Biochemist: The target is a bacterial glycolate utilization protein: MTIKLDMAQAMIEKARAHAVTIGLAINIAVVDGGGHLVAFARMDGSILGSIEIALAKAKTSVLFNGPSENLWEFCKPGGAAPATEYTNGGLIPYAGGLPMHDDSGTLIGAIGVSGGMPVQDGEVARIALGKETR

The starting nanobody, numbered sequentially along its chain, is: QVQLQESGGGLVQPGGSLRLSCAASGSTSSIRNMGWYRQAPGKQRELVAAIATSGDTAYADSVKGRFTISRDNAKNTVYLQMNSLKPEDTAVYYCTAVTSPLGQRYWGQGTQVTVSS

Structural biologist: All structures here, and all verdicts on whether binding rises, falls or holds, are computed rather than measured.

Biochemist: In the binder's CDR2, S54 grazes target D44, the backbone of T57 hydrogen-bonds to target R16, and A58 rests on target A17 and V20. What does S54I+T57V+A58S do to predicted affinity?

Structural biologist: It lowers it sharply, leaving no reliable pose. Serine may be too polar for the patch under position 58, but any of the three mutations could be responsible.

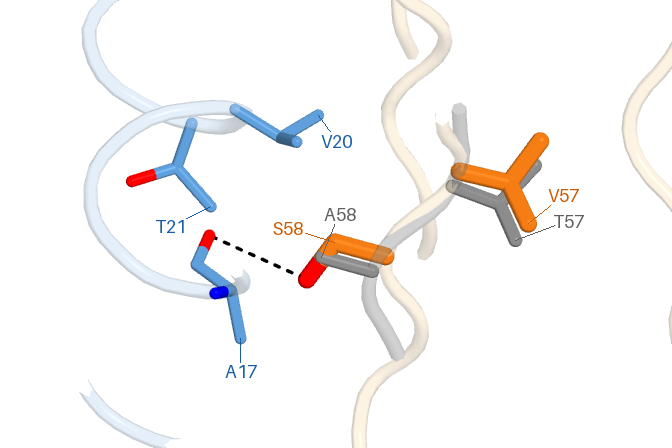
A58S and T57V near target A17, V20 and T21, with old side chains gray, new ones orange and target residues blue. In every panel, a dashed line is a polar contact in that particular model; some don't hold up in repeat predictions, and the text doesn't count them.

Biochemist: Binder D56 forms a salt bridge with target R16 and touches V20. In CDR3, V98 brushes target T21, I22 and G23, and R105 hydrogen-bonds to the T21 backbone. Is D56A+V98A+R105A predicted to be beneficial, detrimental or neutral?

Structural biologist: Strongly detrimental. The binder cannot be placed with confidence. Alanine can make neither the salt bridge nor the hydrogen bond, and losing both together is plausibly too costly.

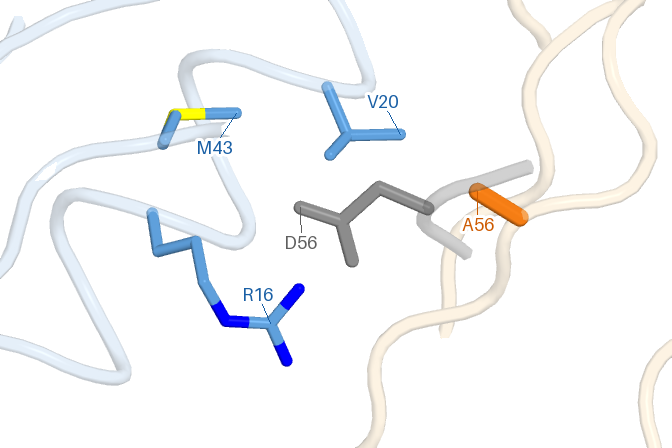
D56A with target R16, V20 and M43.

Biochemist: N33, in the binder's CDR1, hydrogen-bonds to the backbone of target V20 and T21 and lies against G23. Could N33F boost binding?

Structural biologist: No, predicted binding falls steeply, and no convincing complex emerges. Target V20 and T21 sit at the end of a helix, where backbone carbonyls are typically free to accept hydrogen bonds. Phenylalanine offers them no donor and probably crowds the spot.

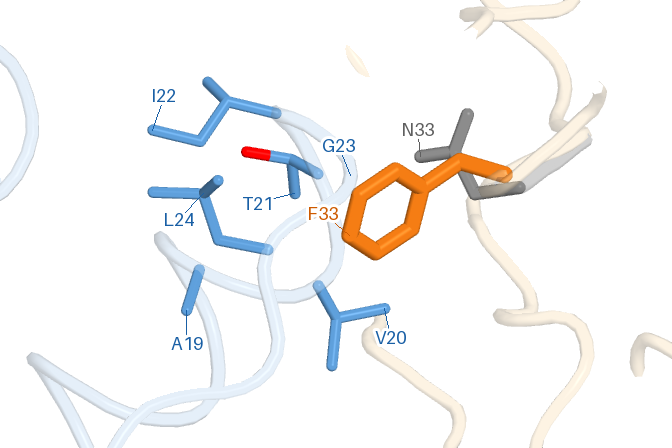
N33F laid onto the earlier design's pose, with target A19 through L24.

Biochemist: In CDR2, binder A50 sits against target T21, and A58 against A17 and V20. Does A50V+A58G show enhanced predicted affinity over the parent sequence?

Structural biologist: No, it is greatly diminished, with no dependable pose. Valine may overfill a close fit against the helix, while glycine gives up a packing methyl group. Their effects cannot be separated.

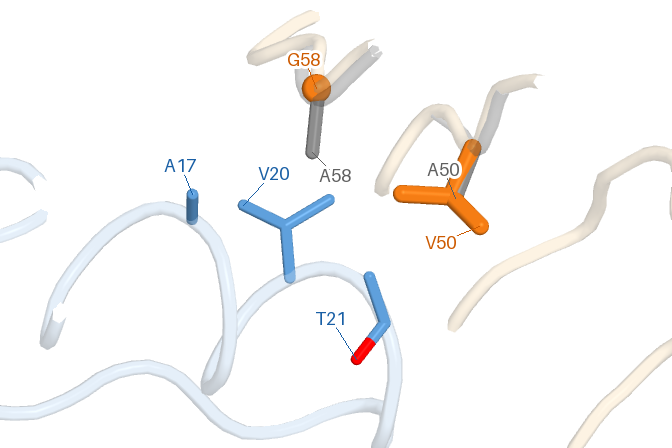
A58G and A50V laid onto the earlier design's pose, with target A17, V20 and T21.

Biochemist: What does N33Y+D56N do to affinity? It replaces the binder's hydrogen-bond donor to the target V20 and T21 backbone, and its charged partner for R16.

Structural biologist: It lowers predicted affinity drastically, and the pose is uncertain. Tyrosine likely shares phenylalanine's size problem, and asparagine keeps aspartate's shape without the charge that attracts arginine.

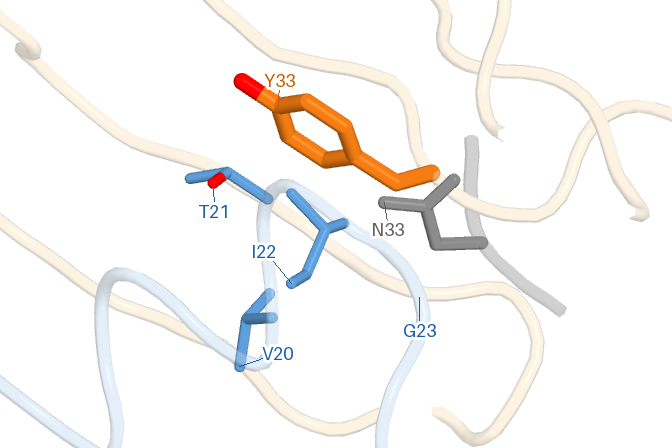
N33Y with target V20, T21, I22 and G23.

Biochemist: Binder R32 leans on target G23, N33 bonds to the V20 and T21 backbone, and I51 in CDR2 just reaches V20. Which label fits R32Q+N33T+I51L: beneficial, detrimental or neutral?

Structural biologist: Beneficial in the prediction, so this mutant becomes the parent sequence. Q32 and T33 both touch target G23, and L51 still only grazes V20. T33 keeps the hydrogen bond to V20 but not to T21. A compact hydroxyl side chain seems to suit the helix end, though these contacts do not explain the gain.

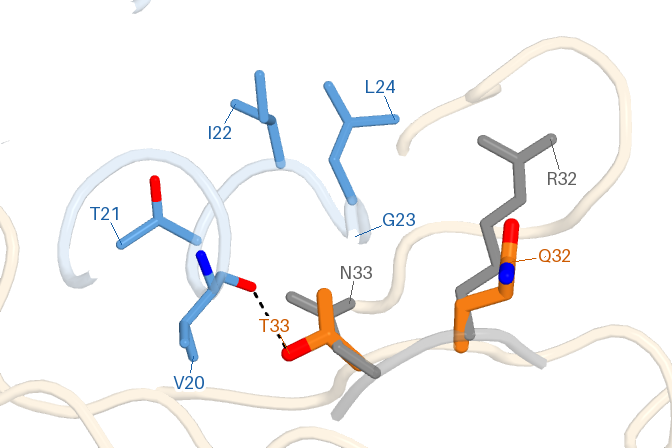
N33T and R32Q with target V20 through L24.

Biochemist: Binder T33 now bonds to the target V20 backbone, and A58 still covers A17 and V20. Could T33I+A58G strengthen binding?

Structural biologist: No, the prediction is far weaker and gives no trustworthy pose. Isoleucine is branched like threonine but larger and without the hydroxyl, so it cannot keep that bond. Glycine at 58 may contribute too.

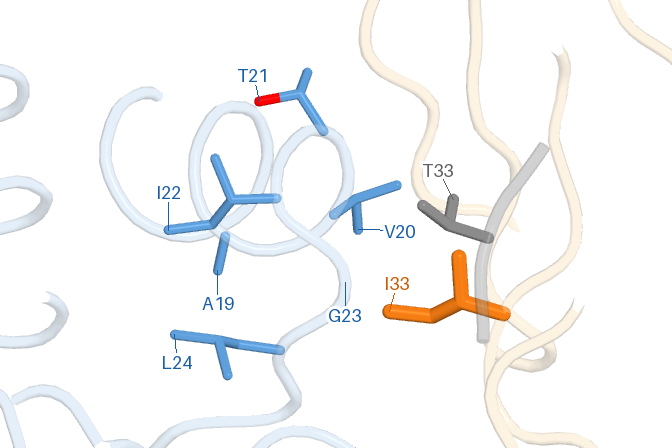
T33I with target A19 through L24.

Biochemist: Binder Q32 touches target G23, while D56 pairs with R16 and contacts V20. Does Q32S+D56L improve on the parent sequence?

Structural biologist: No, predicted affinity is diminished. S32 only skims target I22 and G23, and L56 lightly touches V20, A25, M43 and D44. Binder T33 gains packing on target T21 and I22, but these nonpolar contacts apparently fail to make up for the salt bridge and the firmer hold on G23.

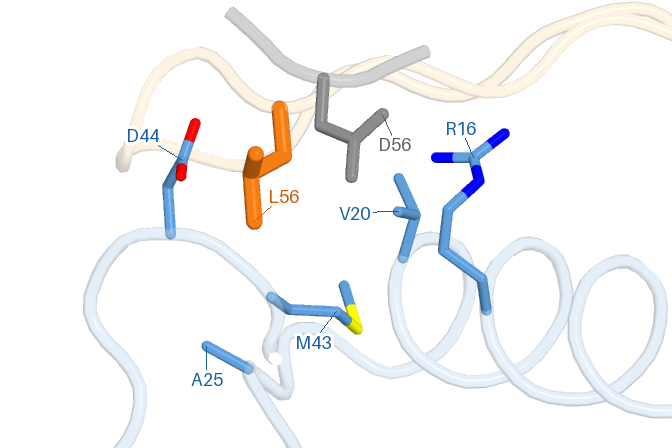
D56L with target R16, V20, A25, M43 and D44.

Biochemist: Binder Q32 and T33 both lie against target G23, with T33 bonded to the V20 backbone. What does Q32R+T33Q do to affinity?

Structural biologist: It lowers it heavily in the prediction, with no credible placement of the binder. The starting design accommodates arginine at 32, so suspicion falls on glutamine. It can donate a hydrogen bond but is probably too long for this position.

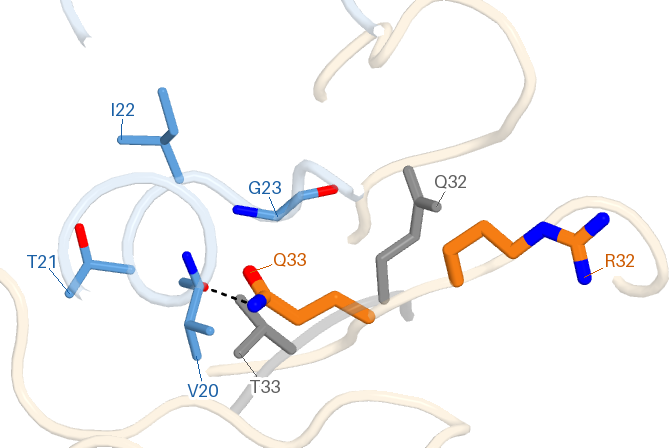
T33Q and Q32R with target V20, T21, I22 and G23.

Biochemist: The binder engages target R16 through the D56 side chain and the T57 backbone. Would you call D56E+T57L beneficial, detrimental or neutral?

Structural biologist: Highly detrimental, as modelled. E56 retains the salt bridge and touches target M43, but brings its negative charge close to target D44. L57 loses the backbone hydrogen bond and merely brushes V20. Repulsion, the lost bond or both could account for the drop, so keeping the charge is not enough here.

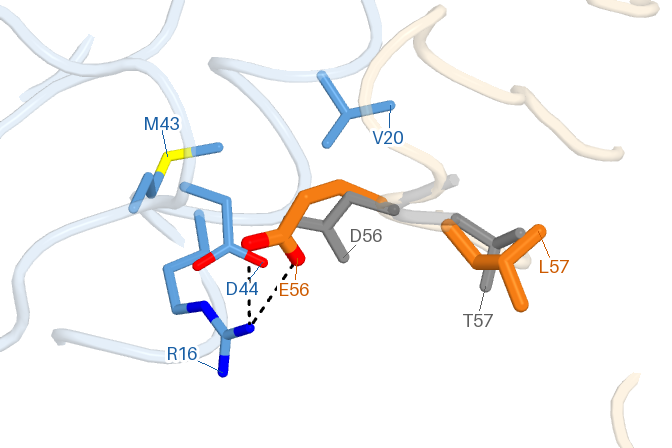
D56E and T57L with target R16, V20, M43 and D44.

Biochemist: Binder Q32 rests on target G23, and G103 in CDR3 has no lasting contact with the target. Could Q32R+G103Y boost binding?

Structural biologist: Yes, predicted binding rises, and both mutations enter the parent sequence. R32 hydrogen-bonds to the target G23 backbone, while Y103 lies against G23, L24 and Q120. Having no side chain, target G23 leaves its backbone accessible to a donor and a flat ring. Either addition could drive the gain.

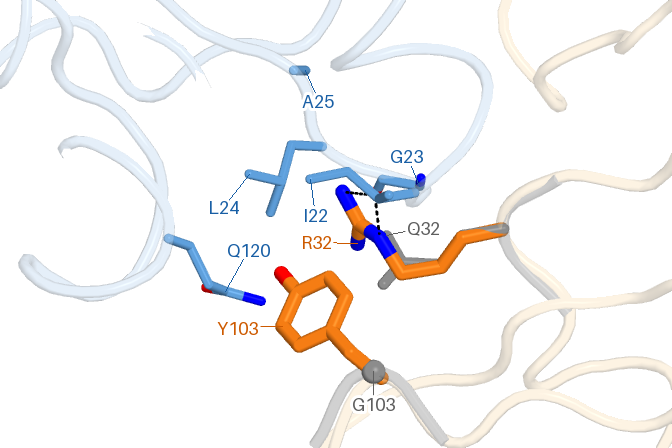
G103Y and Q32R with target I22, G23, L24, A25 and Q120.

Biochemist: Binder A58 contacts target A17 and V20, and Y103 covers G23, L24 and Q120. Does A58I+Y103W show enhanced affinity over the parent sequence?

Structural biologist: No, predicted affinity is much diminished. I58 extends to target T21, and W103 hydrogen-bonds to the G23 backbone while touching L24 and Q120. However, binder R32 loses its own bond to G23, and A50 loses contact with T21. The larger side chains seem to displace their neighbors' interactions.

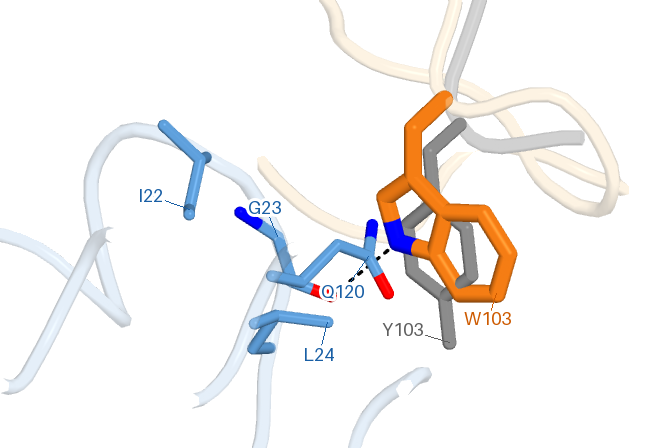
Y103W with target I22, G23, L24 and Q120.

Biochemist: Q104, in the binder's CDR3, makes no consistent contact with the target. What does Q104P do to affinity?

Structural biologist: It lowers predicted affinity. Proline makes no steady contact either, yet the loop's contacts change: binder P101 gains target Q120, while V98 comes off target I22 and Y103 off L24. Proline restricts the backbone and probably reshapes CDR3, showing how a residue can matter without touching the target.

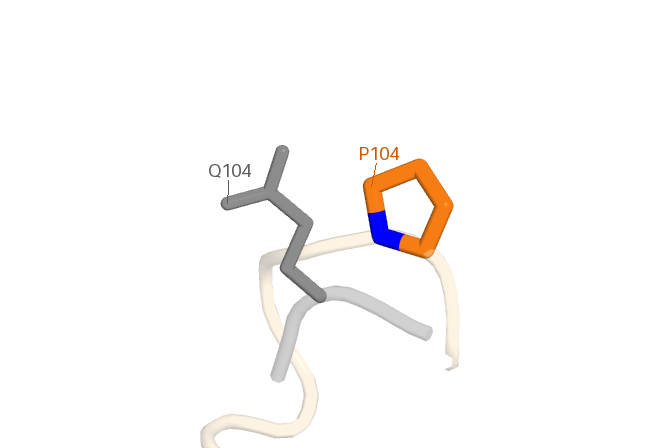
Q104P, with no target residue close enough to be drawn.

Biochemist: Binder L51 lightly touches target V20, and A58 sits on A17 and V20. Choose a label for L51Y+A58Y: beneficial, detrimental or neutral.

Structural biologist: Detrimental, by a wide predicted margin. Y51 has no steady target contact, and Y58 stays on A17 and V20. Binder R32 gains a hydrogen bond to the target I22 backbone and T33 gains packing on T21 and I22, but the D56 salt bridge to R16 disappears. The added bulk may tilt CDR2 away from that arginine.

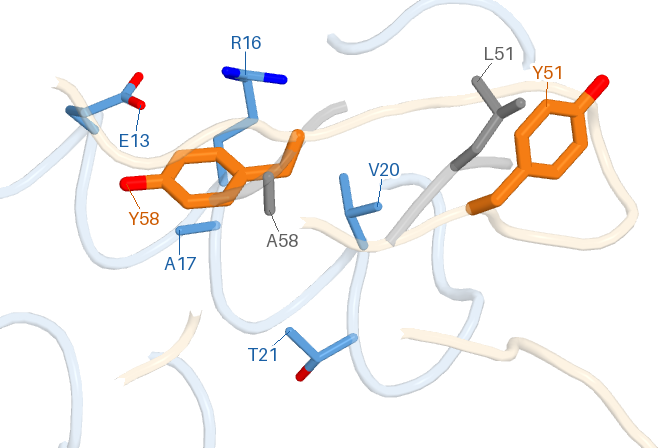
A58Y and L51Y with target E13, R16, A17, V20 and T21.

Biochemist: A52, in the binder's CDR2, only just reaches target V20. Could A52L strengthen binding?

Structural biologist: Yes, it is predicted to, and it joins the parent sequence. L52 nestles against target V20, G23, L24 and A25. Leucine likely fills a largely nonpolar space between helix and loop that alanine leaves open. As the only mutation in this mutant, it earns the credit.

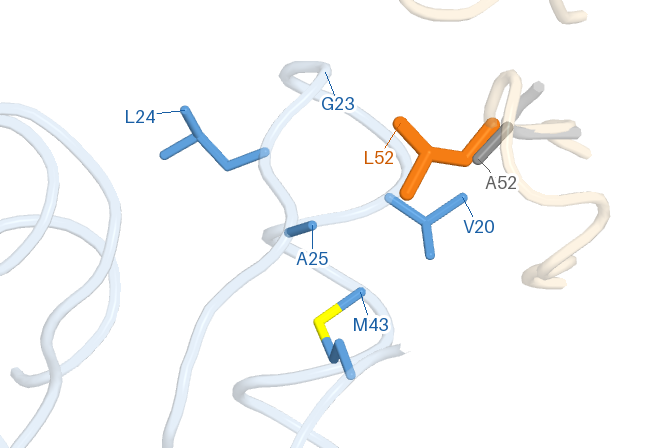
A52L with target V20, G23, L24, A25 and M43.

Biochemist: Binder A50 contacts target T21, and A58 contacts A17 and V20. Does A50Q+A58I bind more tightly than the parent sequence?

Structural biologist: No, predicted binding is far weaker, and no reliable pose remains. Both alanines face the target helix, where there may be little room for longer side chains.

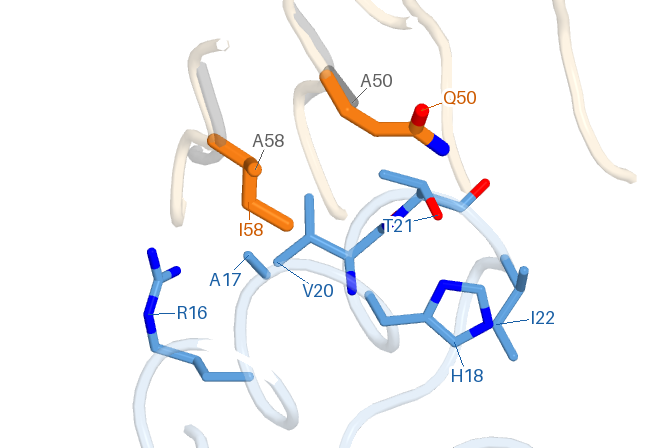
A58I and A50Q laid onto the earlier design's pose, with target R16, A17, H18, V20, T21 and I22.

Biochemist: Which design comes out best overall?

Structural biologist: The one carrying N33T+I51L+A52L+G103Y, with position 32 back at arginine. It has a confidently modelled interface and is predicted to bind far better than the start.

Its sequence is: QVQLQESGGGLVQPGGSLRLSCAASGSTSSIRTMGWYRQAPGKQRELVAALLTSGDTAYADSVKGRFTISRDNAKNTVYLQMNSLKPEDTAVYYCTAVTSPLYQRYWGQGTQVTVSS

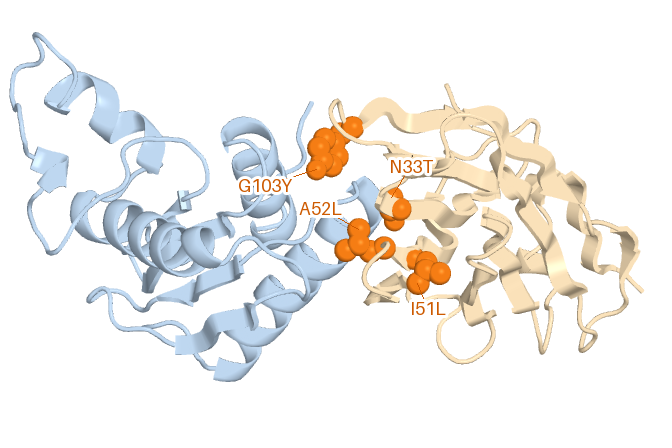
The final complex, with the target pale blue, the binder pale orange and side chains that differ from the start as orange spheres.

Biochemist: What does this target want from a binder?

Structural biologist: The predictions favor a close fit around the target helix carrying R16 to I22 and the loop after it. Binder R32, T33 and R105 hydrogen-bond to the backbone of target G23, V20 and T21, respectively. Position 33 appears to need a small polar side chain. Aspartate at 56 pairs with target R16, supported by the binder's T57 backbone.

Alanine is favored at binder 50 and 58, against the helix, while framework L47 and CDR3 V98 touch target T21 and I22, and S54 touches D44. Extra bulk suits other positions: leucine at 52, between helix and loop, and tyrosine at 103, over target G23 and L24.

The predictions disfavor phenylalanine at binder 33 and proline at 104. With less certainty, because those mutations come in combinations, they also disfavor other large residues at 33, tryptophan at 103, replacing either alanine, and removing or extending the negative charge at 56.